Side-chain changes in a nanobody against a HEPN domain protein

The target was a HEPN domain-containing protein from Thermoplasmata, possibly a single domain of it.

Target sequence: MVEKKATSYSVEDAIKIADEIMKLGKDKKYNLGAFIHGLIFAQEYAIYSYKVPQQQIAIIKRDCHKYFKNINNQKKP

Starting nanobody, numbered sequentially rather than by an antibody scheme: QVQLVESGGGLVQPRGSLRLSCAASGFTSSIFSMSWYRQAPGKEREMVSTIRILSGRKNYSDSVKGRFTISRDNAKNTVYLHMNSLKPEDTAVYYCNADAWDDDPWGQGTQVTVSS

Predicted starting complex, target first:
Amino acid sequence: MVEKKATSYSVEDAIKIADEIMKLGKDKKYNLGAFIHGLIFAQEYAIYSYKVPQQQIAIIKRDCHKYFKNINNQKKP
Amino acid sequence: QVQLVESGGGLVQPRGSLRLSCAASGFTSSIFSMSWYRQAPGKEREMVSTIRILSGRKNYSDSVKGRFTISRDNAKNTVYLHMNSLKPEDTAVYYCNADAWDDDPWGQGTQVTVSS
């Protein structure tokens, strides 16, 4: 049995967190531009503070883009 | 702006089934959830079901849980409400609603009548 460590999580865990963050922003009635800017600040702060490797960031971005294509099915050749 | 158009309402016998559709158009990439509400004569509009676009998480009111299913077509901006085991108390106008950042559009509604 493999014990789940603090840095081990599923993509589904991250998606749930992202979904709740979007709901929070809407419920708080934040200006959309300010909300997006604040999200990017928070992201950059976390990357800087926890020294997230560039390779891990690239993998996360690929996971996001792959998932977004699935839920929208908008890009076709 | 987002526009919503419901369809699929009608007259159905008790214990029958019906599928409602809600097609979204316009700036649909801004939508992060879609919901079904209903309003019977003399009553307040109540939530029936919702689906979160990003997570796919679905919620149901207690009155329809187990009988109704919400689903989304991955290739289209269309949400369905599959209604089974219909009861006379399900008679209402059903409305589609979307949550977008600055826009919470409603459809015009589609009538569902379950006759005894």
């Amino acid at each position: 049995m493999v014990e789940k460590k603090a840095t081990s999580y599923s993509v589904e865990d991250a998606i749930k967190i992202a979904d709740e963050i979007m709901k929070l922003g809407k419920d708080k009635k934040y200006n959309l531009g300010a909300f997006i800017h604040g999200l990017i600040f928070a992201q950059e702060y976390a990357i800087y503070s926890y020294k997230v490797p560039q390779q891990q960031i690239a993998i996360i971005k690929r996971d996001c883009h792959k998932y977004f294509k699935n839920i929208n099915n908008q890009k076709k050749p | 702006q987002v526009q919503l158009v419901e369809s699929g309402g009608g007259l159905v016998q008790p214990r029958g089934s019906l599928r409602l559709s809600c097609a979204a158009s316009g700036f649909t990439s801004s939508i992060f959830s879609m919901s079904w509400y209903r309003q019977a004569p003399g009553k307040e509009r109540e939530m029936v079901s919702t689906i979160r676009i990003l997570s796919g998480r679905k919620n149901y009111s207690d009155s329809v849980k187990g009988r109704f299913t919400i689903s989304r077509d991955n290739a289209k901006n269309t949400v369905y409400l599959h209604m089974n085991s219909l009861k006379p108390e399900d008679t209402a106008v059903y409305y589609c609603n979307a949550d977008a950042w600055d826009d919470d559009p409603w459809g015009q509604g589609t009538q569902v009548t379950v006759s005894s």

All structures and binding effects described here were computed, and none was measured.

1. F32N+L54S ranked lower than the starting design, which remained the incumbent. The nanobody's F32, in CDR1, had rested against target K26. Its L54, in CDR2, had packed against target A18, D19, Y67 and F68 while making a backbone hydrogen bond to Y67. With smaller, polar side chains at both positions, no reliable binding pose emerged. Lost hydrophobic packing was a plausible cause, but the two changes could not be judged separately.

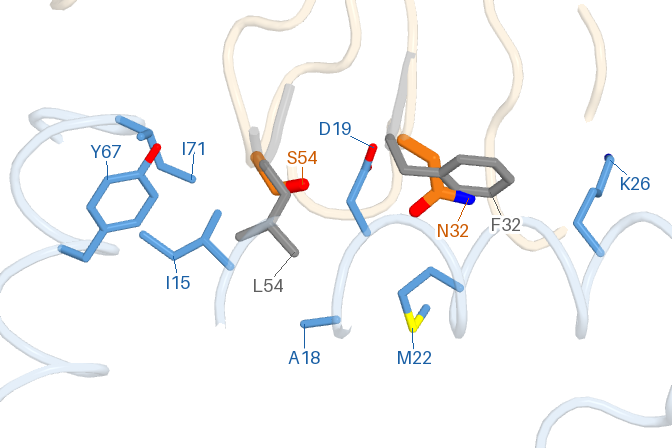
F32N+L54S laid onto the earlier pose near target D19, K26 and Y67, with old side chains gray, new ones orange and target residues blue. Only one of the repeated predictions is pictured each time, with dashes for its possible hydrogen bonds; a bond that most other predictions lack is treated as absent in the text.

2. R52H produced a predicted loss. Arginine at this CDR2 position had formed a salt bridge with target D19, hydrogen-bonded to its backbone and lain against D19 and K23. The histidine variant could not be placed with confidence. Histidine is shorter and mostly uncharged at neutral pH, so it probably could not replace arginine's reach or charge.

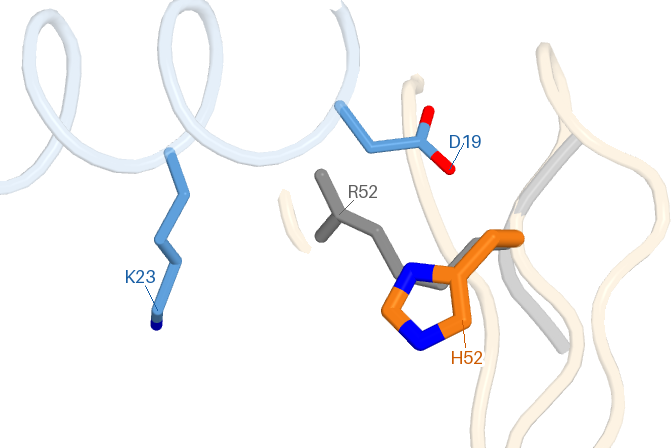
R52H beside target D19 and K23.

3. F32H+L54P was inferior by the score. Its pose was uncertain, leaving no dependable counterpart to the nanobody's earlier packing on target K26 and around Y67. Histidine is more polar than phenylalanine, while proline restricts the backbone and lacks an amide hydrogen to donate. Either change could have done the damage.

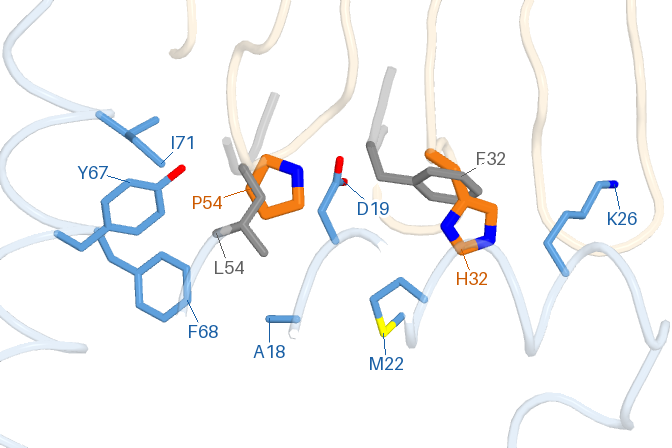
F32H+L54P near target M22, K26, Y67 and F68.

4. T28V left the ranking essentially unchanged and was not kept. Neither threonine nor the similarly sized valine made a lasting contact with the target from this CDR1 position. Elsewhere, the hydrogen bond from nanobody R52 to the backbone of target D19 disappeared, at no evident cost.

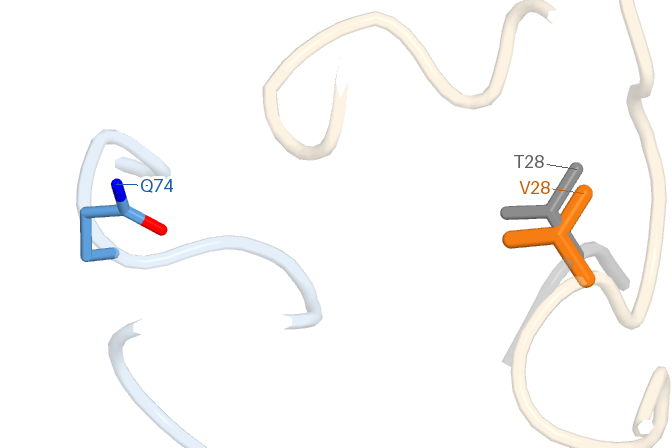
T28V with target Q74.

5. I53L+L54D was expected to be a weaker binder than the incumbent. In CDR2, I53 had only grazed target I71, whereas L54 had been well packed, and the variant had no trustworthy pose. Aspartate would bring a negative charge into a largely nonpolar patch beside target D19. That made L54D the likelier culprit, although this trial did not isolate it.

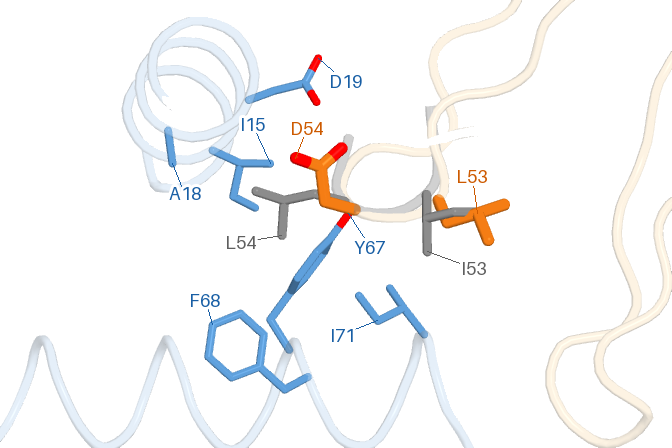
I53L+L54D laid onto the earlier pose near target D19, Y67, F68 and I71.

6. With S55D, the design ranked lower. The CDR2 serine had sat against target D19 and hydrogen-bonded to it, and no convincing pose was found after the change. A hydroxyl can donate a hydrogen bond to a carboxylate, whereas a second carboxylate would be expected to repel it.

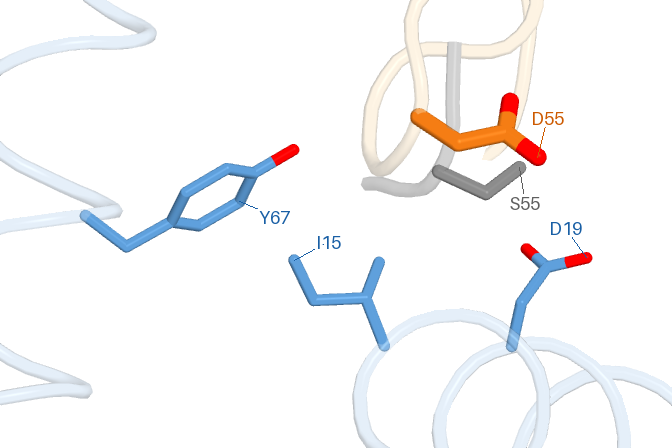
S55D near target I15, D19 and Y67.

7. A100E gave a predicted gain and became the incumbent. This CDR3 residue made a backbone hydrogen bond to target K26 both before and after the change, and the glutamate side chain added no contact. Extra negative charge in the general vicinity of a lysine may have helped, but the contacts themselves did not explain the improvement.

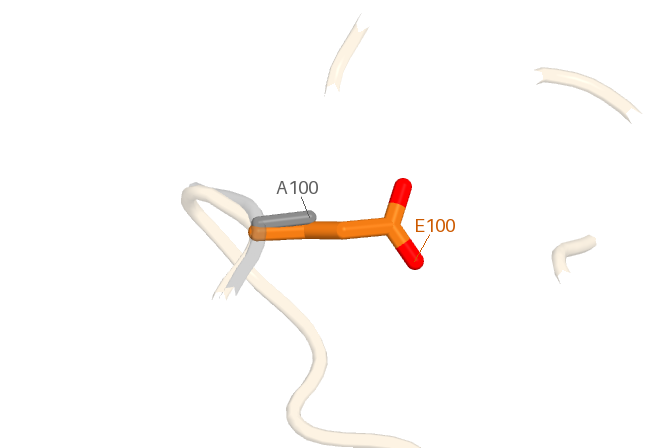
A100E, with no target residue close enough to be drawn.

8. K58I ranked level with the incumbent and was set aside. Neither the lysine nor the isoleucine engaged the target consistently from this CDR2 position, which was in keeping with the small consequence of removing the charge.

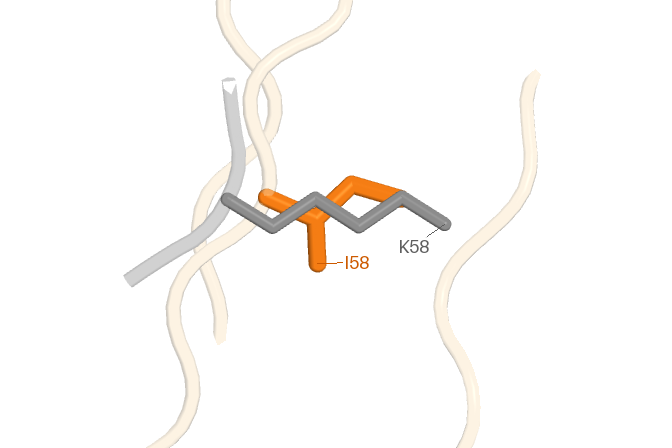
K58I, with no target residue near enough to appear.

9. L54F led to a predicted loss. Where the nanobody's leucine had fitted against target A18, D19, Y67 and F68, phenylalanine left the complex without a well-defined pose. Both side chains are hydrophobic, so the result suggested that size and shape also mattered here.

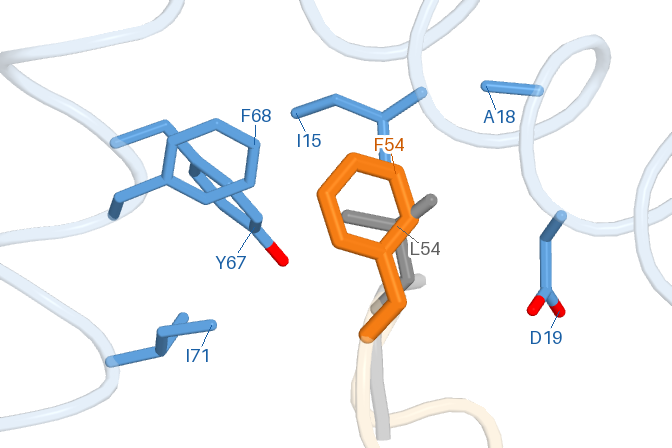
L54F among target A18, D19, Y67, F68 and I71.

10. F32L was far superior by the score and took over as the incumbent, with A100E retained. Phenylalanine had packed against target K26 alone, while leucine reached M22 as well. A smaller, branched side chain may have settled more easily against the methionine and the nonpolar stem of the lysine. The predicted gain came even though nanobody R57 now lay near the similarly charged target K16.

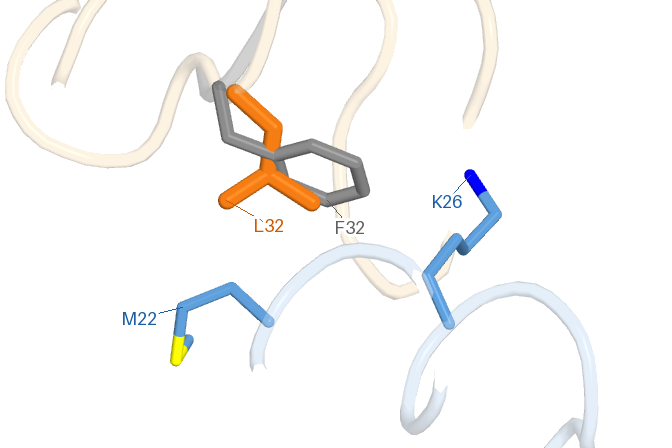
F32L beside target M22 and K26.

11. K58I, tried on the new incumbent, again made no appreciable difference to the ranking and was not adopted. As before, neither side chain at nanobody position 58 held a contact with the target.

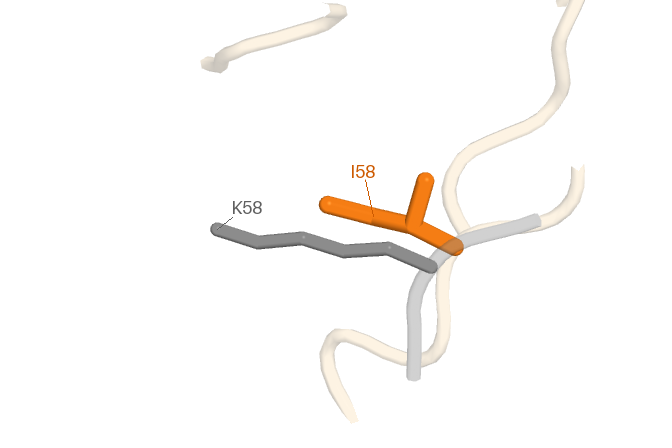
K58I, shown without target residues because none is close enough.

12. L54V+D104E ranked far lower. The nanobody's valine kept the backbone hydrogen bond to target Y67 and the packing on D19 and F68, but no longer packed against A18 or Y67. In CDR3, glutamate preserved the salt bridge that D104 had made with target K26. A hydrogen bond from framework R72 to the backbone of target I71 was also lost. The contacts pointed toward the shorter valine, though the pair alone could not establish that.

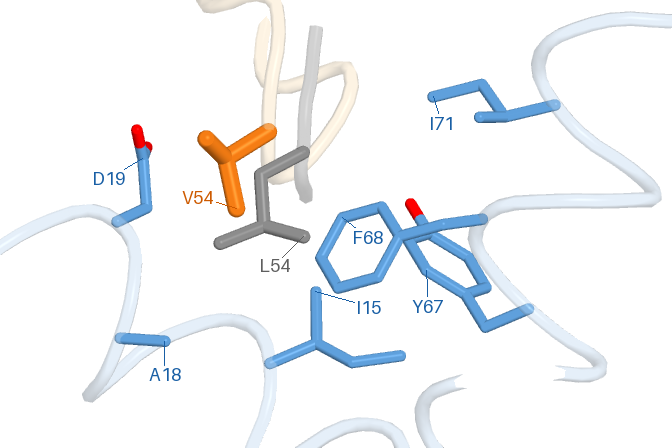
L54V near target A18, D19, Y67 and F68.

13. L54V by itself caused a large predicted loss, this time with no dependable pose. D104E was therefore not needed for a drop of that size. Valine is a carbon shorter than leucine and branches closer to the backbone, so it probably could not fill the space by target A18 and Y67.

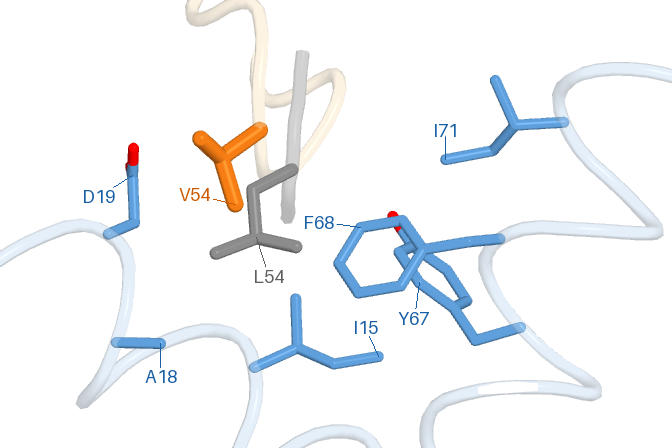
L54V with target I15, A18, Y67 and F68.

14. T28V+D99E was expected to be a stronger binder, and both changes passed into the incumbent. Nanobody position 28 still had no persistent contact with the target. In CDR3, D99 had formed a salt bridge with target K26, whereas the longer E99 packed against that lysine and approached the similarly charged target D27. Trading a salt bridge for packing and possible repulsion did not obviously explain a gain. The neutral result for T28V in trial 4 hinted at D99E as the source, but that test used an earlier design and D99E was never tried alone.

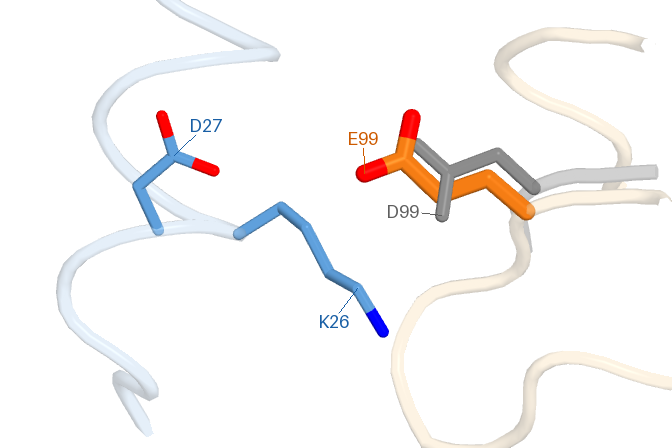
D99E beside target K26 and D27.

15. L54M was inferior to the incumbent by the score. The nanobody's methionine retained the backbone hydrogen bond to target Y67 and the packing on A18 and D19, but gave up packing on Y67 and F68. Although close to leucine in volume, it is unbranched and more flexible, and it apparently matched these aromatic residues less well.

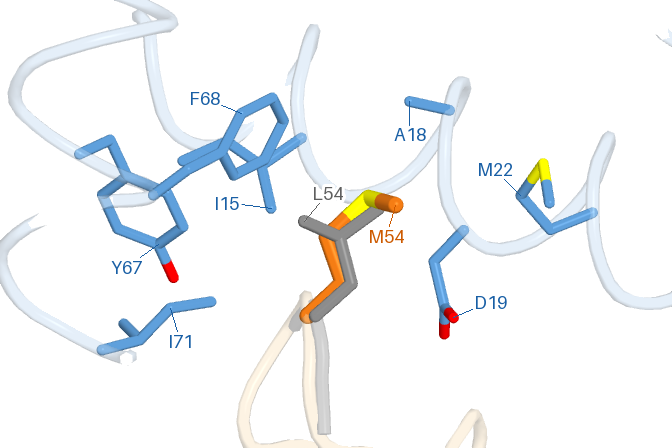
L54M near target A18, D19, Y67 and F68.

16. L54F, repeated on this incumbent, ranked far lower. This time a pose was available, in which phenylalanine kept all of leucine's contacts and extended to target I15 and I71. However, framework R72 lost its hydrogen bond to the backbone of target I71. The larger ring may have disturbed the surrounding fit, and touching more of the target did not translate into better predicted binding.

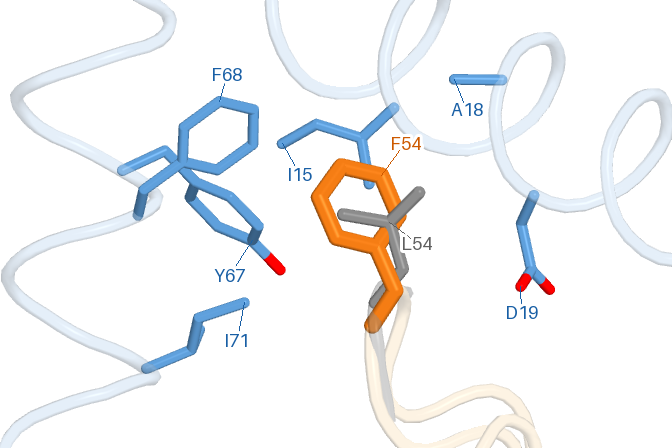
L54F surrounded by target I15, A18, D19, Y67, F68 and I71.

17. L54F+R57Q resulted in a predicted loss, and the incumbent stayed. Phenylalanine made the same broadened contacts as in trial 16. In CDR2, glutamine removed the positive charge near target K16 and formed no stable contact of its own. The drop was milder than with L54F alone, so relieving that repulsion may have helped, but R57Q was not tested alongside the original leucine.

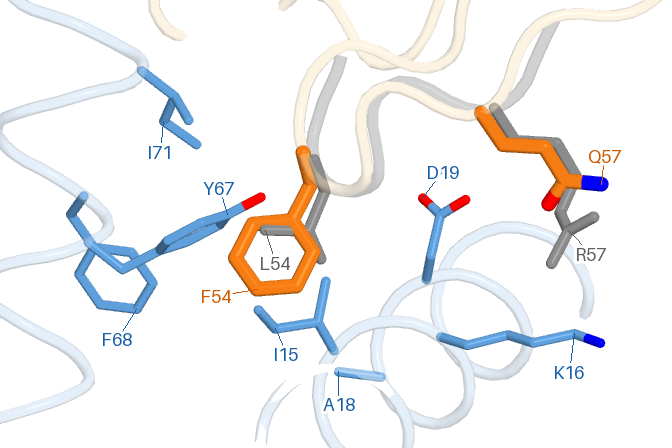
L54F+R57Q near target K16, D19, Y67 and F68.

18. L54F+D103A was expected to be a much weaker binder and was discarded. Phenylalanine again spread onto target I15 and I71, while CDR3 position 103 merely brushed target K26 as either aspartate or alanine. Nanobody N74 gained a hydrogen bond to the backbone of target I71. Even so, the predicted loss was large, as with L54F alone, and there was no sign that D103A compensated.

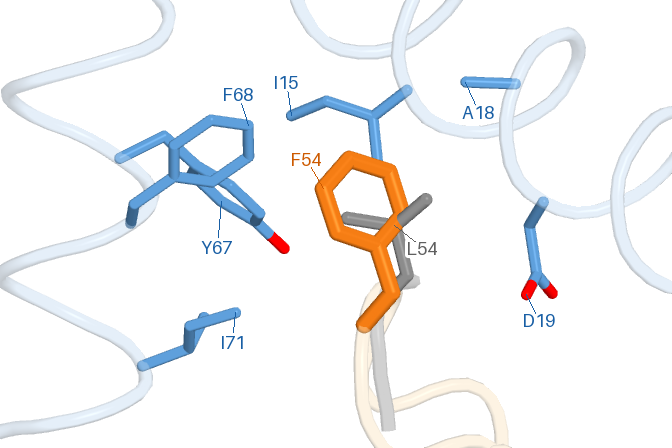
L54F near target I15, Y67, F68 and I71.

The best design overall came from trial 14 and carried T28V+F32L+D99E+A100E. It ranked far higher than the starting nanobody, and its interface was predicted with confidence.

Final sequence: QVQLVESGGGLVQPRGSLRLSCAASGFVSSILSMSWYRQAPGKEREMVSTIRILSGRKNYSDSVKGRFTISRDNAKNTVYLHMNSLKPEDTAVYYCNAEEWDDDPWGQGTQVTVSS

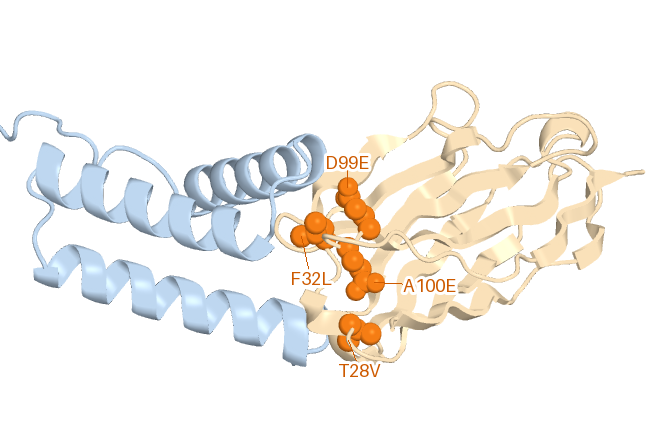
The whole final complex, with the target pale blue, the nanobody pale orange and the side chains that differ from the start as orange spheres.

Against this target, the predictions favored a close fit at two mainly helical patches. At the patch formed by target A18, D19, Y67 and F68, they favored leucine at nanobody position 54, since every variant that replaced it ranked lower, including those with hydrophobic valine, methionine or phenylalanine. They also favored meeting target D19 with the long, positive side chain of nanobody R52 and the small hydrogen-bond donor S55. Framework R72 and N74 supported this patch through target I71.

At the patch around target K26, the predictions favored leucine over phenylalanine at nanobody position 32. This was the largest single gain, although its contact with target M22 did not persist in the final model. The preferred CDR3 was acidic, with E99 packed on K26, E100 bonded to it through the backbone and D104 supplying a salt bridge. Nanobody W101, never varied, anchored its large aromatic side chain against target G25, K26, L32 and F35 and hydrogen-bonded to the backbone of Y30. The changes tested alone at nanobody positions 28 and 58 mattered little. What the predictions argued against was placing negative charge beside target D19, giving up the arginine that paired with it, or altering the size and shape of the nanobody's L54, even to gain contacts.